Mutating a minibinder against an oyster C-type lectin domain

The surface covered by this 63-residue minibinder consisted of a target helix, a neighbouring strand and the loops around them, forming a hydrophobic patch with charged edges. The target was a C-type lectin domain-containing protein from Ostreidae, the oysters.

Target sequence: MTNKFAFVVVVWVCMTIQVYSARCHVGWIRFQNKCYWFSHDSRPWGEAEGIVSVFHSKLAEPMTEAESNFLISHSQIQPSDYWIGISDMIEEGRWIYSSNQNVIQMNGWAPGEPNGHTGENCVQLRSGVHGKWIDIGCGQNYRIICEAKVKEIDGIIG

Starting binder: MPLTPEELRERSVERARQALRDRGFDPENMPGPDDAEDDPEVDAMKEAAFDIYAEAKAEILAE

Here is the predicted structure of the unmutated complex.
Amino acid sequence: MTNKFAFVVVVWVCMTIQVYSARCHVGWIRFQNKCYWFSHDSRPWGEAEGIVSVFHSKLAEPMTEAESNFLISHSQIQPSDYWIGISDMIEEGRWIYSSNQNVIQMNGWAPGEPNGHTGENCVQLRSGVHGKWIDIGCGQNYRIICEAKVKEIDGIIG
Amino acid sequence: MPLTPEELRERSVERARQALRDRGFDPENMPGPDDAEDDPEVDAMKEAAFDIYAEAKAEILAE
């Protein structure tokens, strides 16, 4: 008994869907259904948030260990410190994603972090602790990891 | 009269987006990923956006 025709049709549809959902803008690096961009310039956290908004994007929001490991791996190729989209500015000790204000879904903290210092309300991937998270003052200059959704290409073909 | 942080950010973003348009870029429709290895100019433009945003913010604060 063979359903080879149904199997072929299903494979074709899956392959075409994957192709159309697989694109990132120039200079962005894809992981799963997201696109990431690692800046060379450094800015305070608030400016970083504004800059990524220029591109209809957000600071990176690691939500799974796989995503976090991908970000760590790329941040350590040329080791640097990077702002990500996590803060407790709205309520001290309550760490939320900047884009949706939901409490963080994973624990990426370096040992001993967050250390609870007043005024250290922003989160970075820290090269000195192998890309794990630390809380630090939001006014310092660090590079930026920008995140966007992978785009369907219907409006961009041409 | 001082702007709220949200008002400052919103105005800074829109002014920066307009400055990009004036340079011939469309922030709504940036080039696709297939040209990444061929287009260092797009990477340079993304890094220049940091300066463009900072200038836009400074201009608004000076108003």

All structures and effects on binding described here were computed predictions, plausible but never measured.

At the start, the binder's first helix placed Val13 and Arg17 against target Val54. A long loop led to its second helix, which set Phe50 and Tyr53 against target Ile51. Each design was made from the best so far, the incumbent, and compared with it. Mutations were carried forward only when a design replaced the incumbent.

Design 1. The second-helix mutation p.Asp51Asn was expected to make little difference. Aspartate had formed a salt bridge with target Arg43, which neutral asparagine only grazed, while binder Tyr53 gained contact with target Val54. The bridge therefore seemed dispensable.

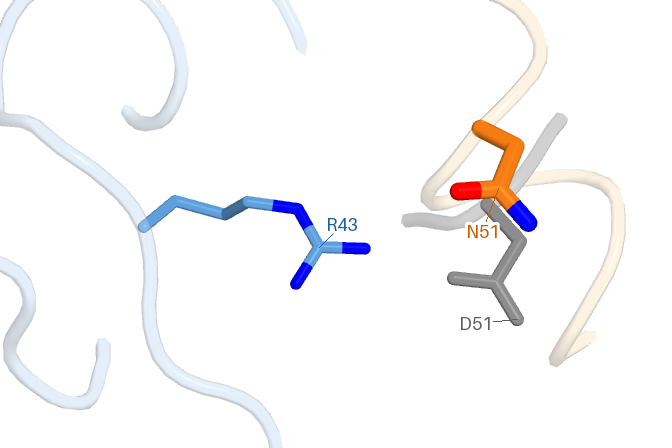
Binder p.Asp51Asn beside target Arg43, with the old side chain gray, the new one orange and target residues blue. Dashes in these pictures mark polar contacts in a single prediction; the text follows the consensus of the predictions, so the two can differ.

Design 2. With one mutation in each helix, p.Arg17Asn/p.Lys57Gln was expected to hurt greatly. Arg17 had hydrogen-bonded to target His56 and the Val54 backbone, whereas Lys57 only brushed target Glu47. The variant could not be placed reliably. Asparagine was plausibly too short to replace arginine, though neither mutation was tried alone.

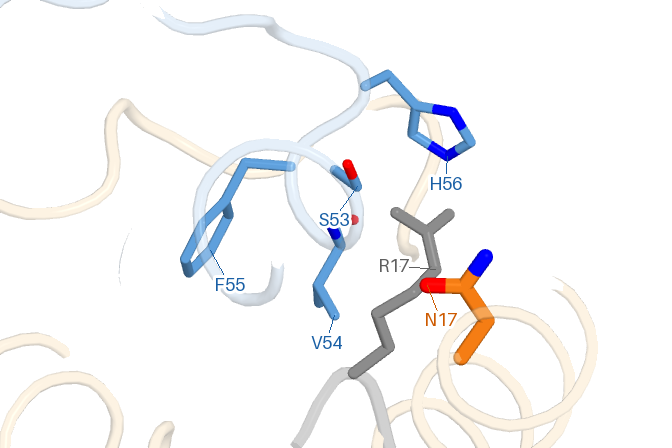
Binder p.Arg17Asn with target Ser53, Val54, Phe55 and His56.

Design 3. In the second helix, p.Asp51Trp was expected to hurt. It removed the salt bridge to target Arg43 and left the binding pose uncertain. Since asparagine had been tolerated, tryptophan's bulk at this polar edge was a likelier cause than the lost charge.

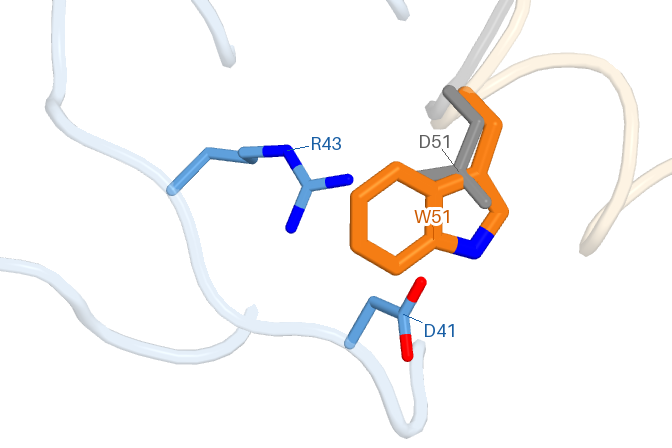
Binder p.Asp51Trp, overlaid on the incumbent's pose, near target Asp41 and Arg43.

Design 4. The first-helix mutation p.Val13Glu was expected to hurt. Valine had rested against Gly50, Ser53 and Val54 on the target helix. No dependable pose emerged for glutamate, whose charge was probably costly to bury in so close a contact.

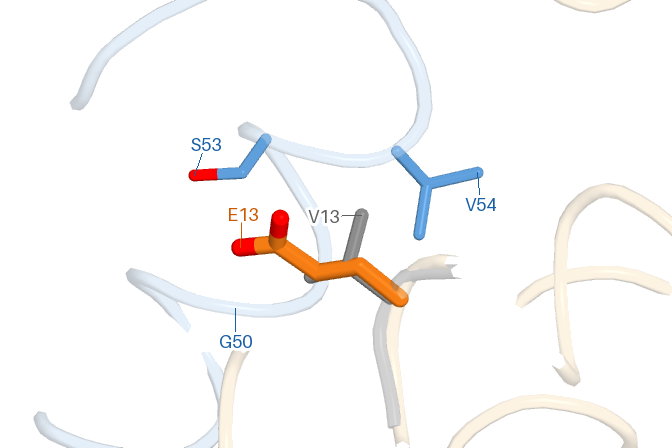
Binder p.Val13Glu, overlaid on the incumbent's pose, facing target Gly50, Ser53 and Val54.

Design 5. Changing the loop and second helix together, p.Asp34Gln/p.Phe50Leu was expected to hurt. Asp34 had only skimmed target Arg23, but Phe50 had nestled among target Trp37, Asp41, Arg43, Ile51 and Ile144. The new arrangement was unclear; the smaller leucine may have underfilled that pocket.

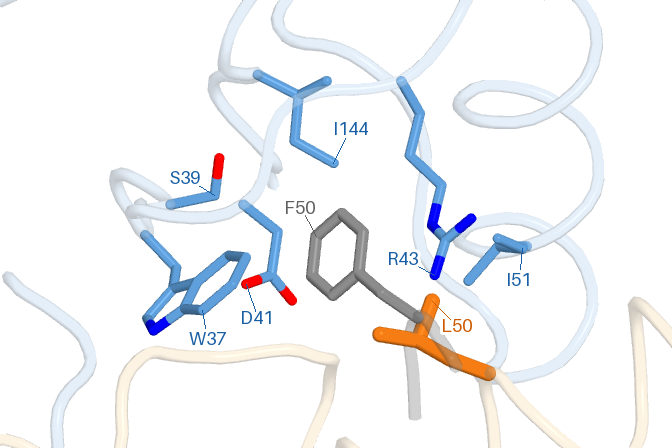
Binder p.Phe50Leu among target Trp37, Arg43, Ile51 and Ile144.

Design 6. On its own, p.Phe50His was expected to hurt. Histidine kept an aromatic ring, but a smaller, more polar one, and gave no trustworthy pose. This isolated the importance of Phe50 and suggested that the pocket lined by target Trp37, Ile51 and Ile144 needed hydrophobic bulk.

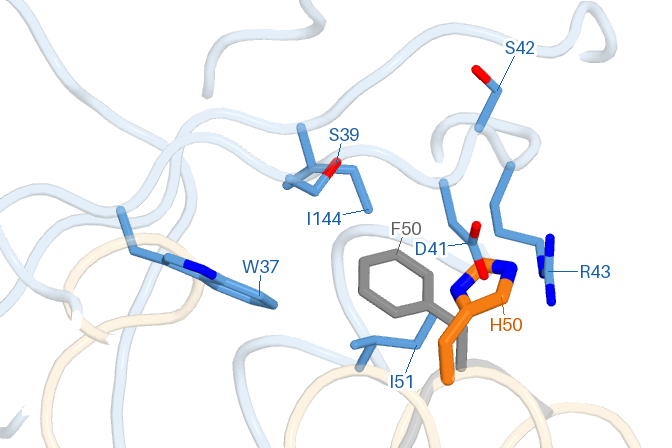
Binder p.Phe50His, overlaid on the incumbent's pose, among target Trp37, Ile51 and Ile144.

Design 7. For p.Glu47His, in the second helix, no real change was expected. Glutamate had sat near the like charge of target Asp41, and histidine hydrogen-bonded to that residue instead. The pose also shifted, and binder Asn29 met target His25. These seemingly better contacts did not explain the neutral outcome.

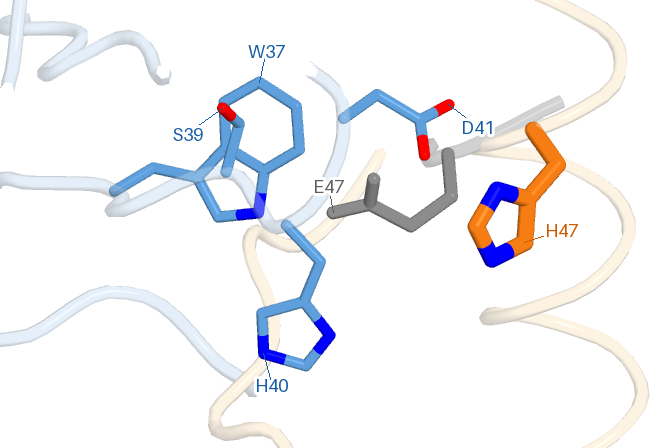
Binder p.Glu47His with target Trp37, Ser39, His40 and Asp41.

Design 8. The pair p.Ala36Met/p.Phe50Leu was expected to hurt. Ala36, in the loop, had no lasting target contact, and the variant's placement was uncertain. Both designs containing Leu50 had now fared worse, pointing to the lost phenyl ring without isolating it.

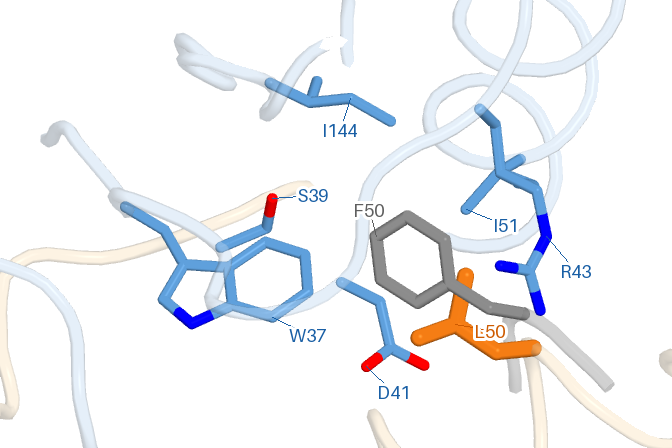
Binder p.Phe50Leu, overlaid on the incumbent's pose, with target Trp37, Ile51 and Ile144.

Design 9. The second-helix mutation p.Val42Thr was expected neither to help nor to hurt. Neither residue engaged the target consistently, so a hydroxyl on a similarly shaped side chain apparently disturbed little.

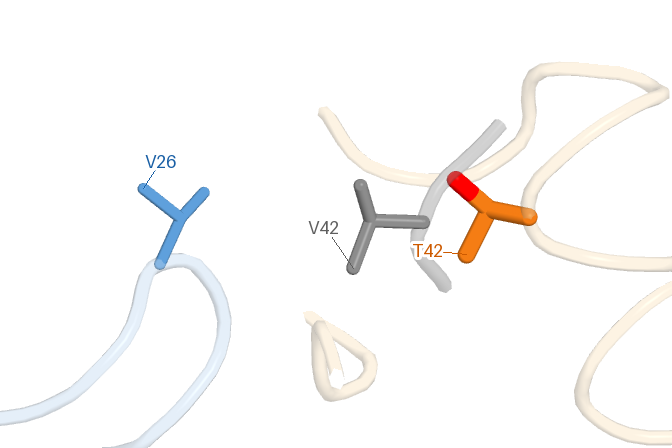
Binder p.Val42Thr with target Val26.

Design 10. Together, p.Phe50Met/p.Tyr53Glu were expected to hurt severely. Phe50 had filled its pocket while Tyr53, one helical turn away, lay against target Glu47, Gly50 and Ile51. No reliable complex was predicted. Losing both rings and bringing a negative charge toward target Glu47 could each have contributed.

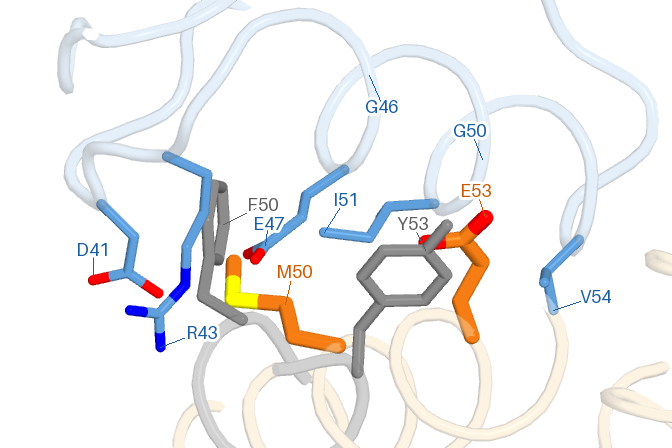
Binder p.Phe50Met/p.Tyr53Glu with target Arg43, Glu47, Gly50 and Ile51.

Design 11. In the first helix, p.Ala16Leu was expected to hurt. Alanine had made only glancing contact with target Val54, and leucine's contacts could not be established. The larger side chain may have crowded the interface or the binder's own core: light contact need not mean spare room.

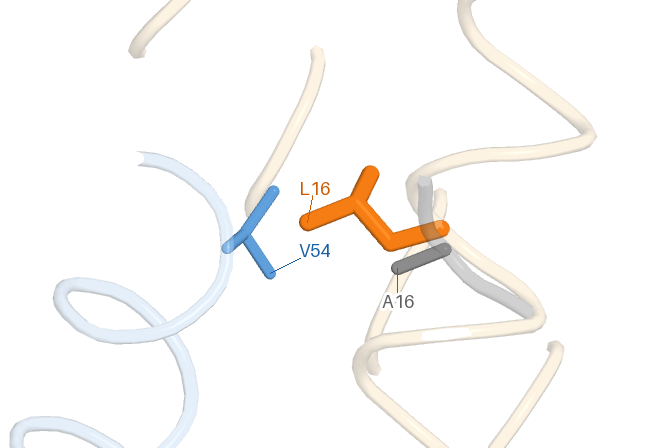
Binder p.Ala16Leu, overlaid on the incumbent's pose, beside target Val54.

Design 12. Enlarging two second-helix residues with p.Met45Phe/p.Tyr53Trp was expected to hurt. Met45 had just reached target Phe55, while Tyr53 leaned on the target helix around Gly50. The pose became doubtful, and either larger side chain might have fitted poorly.

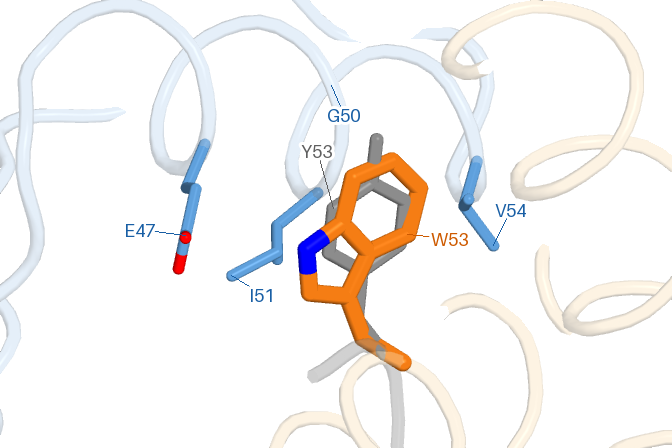
Binder p.Tyr53Trp with target Glu47, Gly50, Ile51 and Val54.

Design 13. The loop and helix pair p.Asp34Glu/p.Glu47Lys was expected to hurt. Asp34 had scarcely met target Arg23, and lysine should in principle have relieved the repulsion from target Asp41. With no dependable new pose, the contacts left this result unexplained.

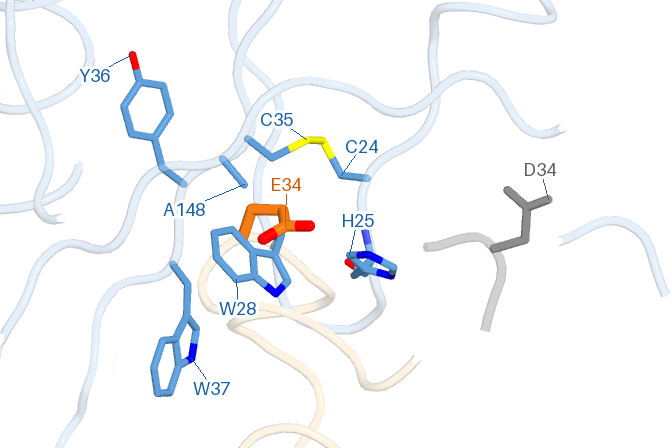
Binder p.Asp34Glu, overlaid on the incumbent's pose, with target Cys24, His25, Trp28 and Trp37.

Design 14. The loop mutation p.Pro33Ala was expected to help greatly, and this design became the incumbent. Proline had made no stable target contact, whereas alanine touched target Val26 and formed a backbone-to-backbone hydrogen bond with target Cys24. Unlike proline, alanine has an amide hydrogen and a freer backbone, which probably let the two loops pair. Elsewhere, binder Arg17 gained a hydrogen bond to the target's Ser53 backbone, and binder Phe25 and Pro27 settled against target Phe55 and Val54, respectively.

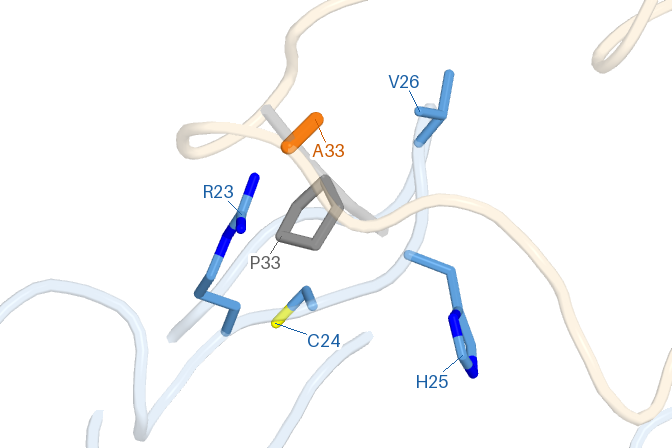
Binder p.Pro33Ala beside target Arg23, Cys24, His25 and Val26.

Design 15. Added to the Ala33 incumbent, p.Glu47Met/p.Phe50Arg was expected to hurt badly. Binder Glu47 had by now formed hydrogen bonds with target His40 and the Asp41 backbone, which methionine's side chain could hardly replace. Arginine would have brought charge into the largely hydrophobic pocket, beside target Arg43. Either could have mattered, and the resulting pose was unreliable.

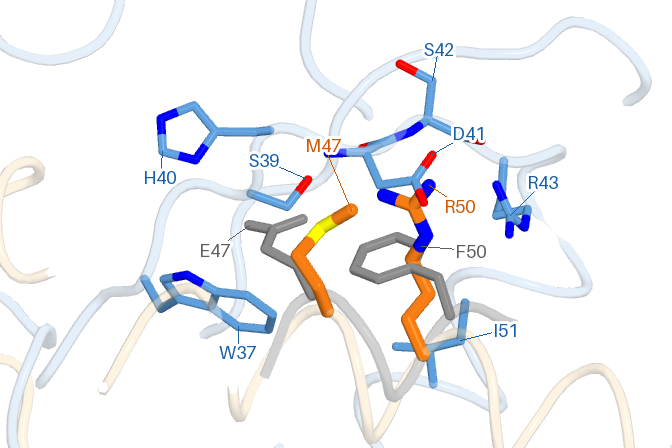
Binder p.Glu47Met/p.Phe50Arg, overlaid on the incumbent's pose, with target Trp37, His40, Asp41 and Arg43.

Design 16. In the loop, p.Asp35Ser was expected to hurt. Aspartate had lain against target Ile29 and Arg30, but serine held no persistent contact, and binder Pro27 lost touch with target Val54. The shorter side chain may have left the loop less well anchored.

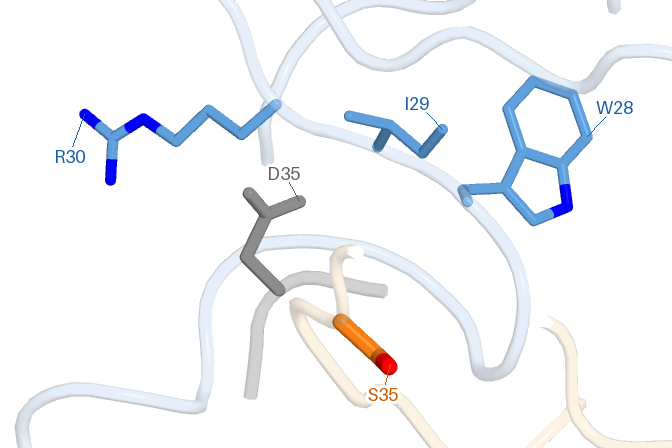
Binder p.Asp35Ser with target Trp28, Ile29 and Arg30.

Design 17. The combination p.Arg9Lys/p.Pro31Glu was expected to leave binding about the same. In the first helix, Lys9 kept arginine's contact with target Gly50 and added a salt bridge to target Glu49. In the loop, Glu31 formed one with target Lys151. However, the backbone hydrogen bonds from binder positions 31 and 33 to target Val26 and Cys24 disappeared, so gains and losses possibly cancelled.

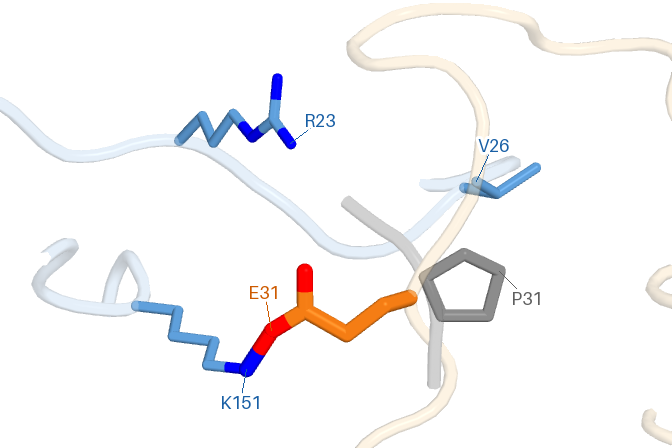
Binder p.Pro31Glu with target Arg23, Val26 and Lys151.

Design 18. The loop pair p.Gly32Leu/p.Asp35Ser was expected to help, and both mutations were carried forward. Glycine had offered a backbone hydrogen bond to target Arg23; leucine instead packed against target Arg23, His25 and Lys151. Ser35 again gave up aspartate's contacts, and binder Val42 lost a contact with target Val26. Because p.Asp35Ser alone had been unfavorable in the same incumbent, the gain most likely came from leucine covering the histidine ring and the nonpolar stems of arginine and lysine.

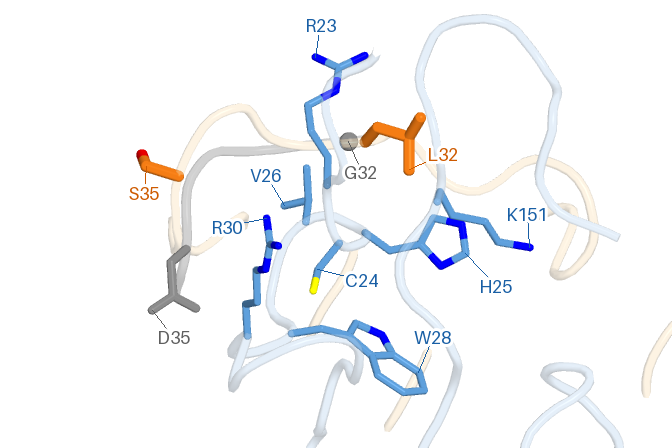
Binder p.Gly32Leu/p.Asp35Ser with target Arg23, His25, Arg30 and Lys151.

Design 19. Little change was expected from the loop mutation p.Ala36Ser, and it was not kept. Alanine had only grazed target Trp28 and serine found no regular partner, so little seemed to be at stake.

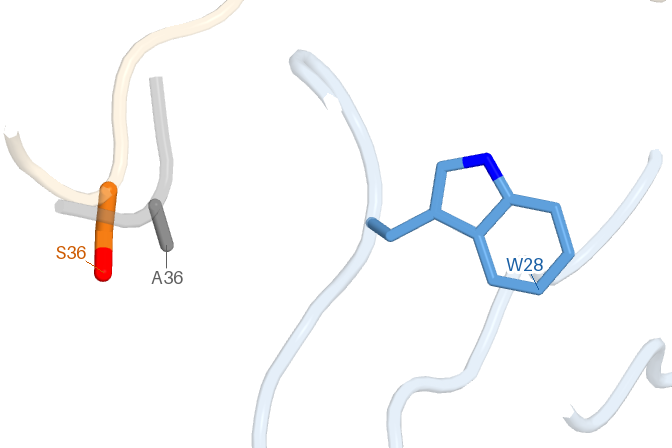
Binder p.Ala36Ser beside target Trp28.

The best overall was design 18, carrying p.Gly32Leu/p.Pro33Ala/p.Asp35Ser. It was predicted to bind far better than the starting binder, with a confidently modelled interface.

Final binder: MPLTPEELRERSVERARQALRDRGFDPENMPLADSAEDDPEVDAMKEAAFDIYAEAKAEILAE

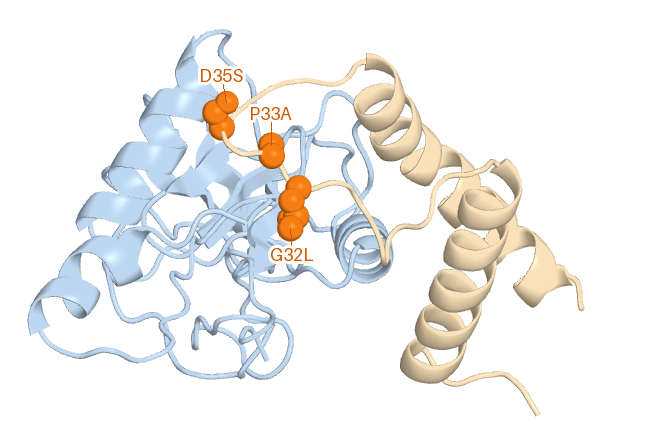
The final complex, with the target pale blue, the binder pale orange and side chains that differ from the start as orange spheres.

The predictions favored a binder that kept its helical contacts and laid its loop along the target's. Phenylalanine at binder position 50 suited the pocket of target Trp37, Ile51 and Ile144, and every design replacing it fared worse. Compact, nonpolar Val13 suited the target helix. Long, hydrogen-bonding Arg17 and aromatic Tyr53 also looked worth keeping, although they were changed only in double mutants.

In the binder's loop, the predictions favored alanine over proline at 33, with its backbone paired to target Cys24, and a hydrophobic leucine at 32. Serine at 35 was probably a passenger. They argued against polar residues at 13 or 50 and added bulk at 16 or 51, while designs that added salt bridges or removed a repulsion at the rim brought no predicted gain.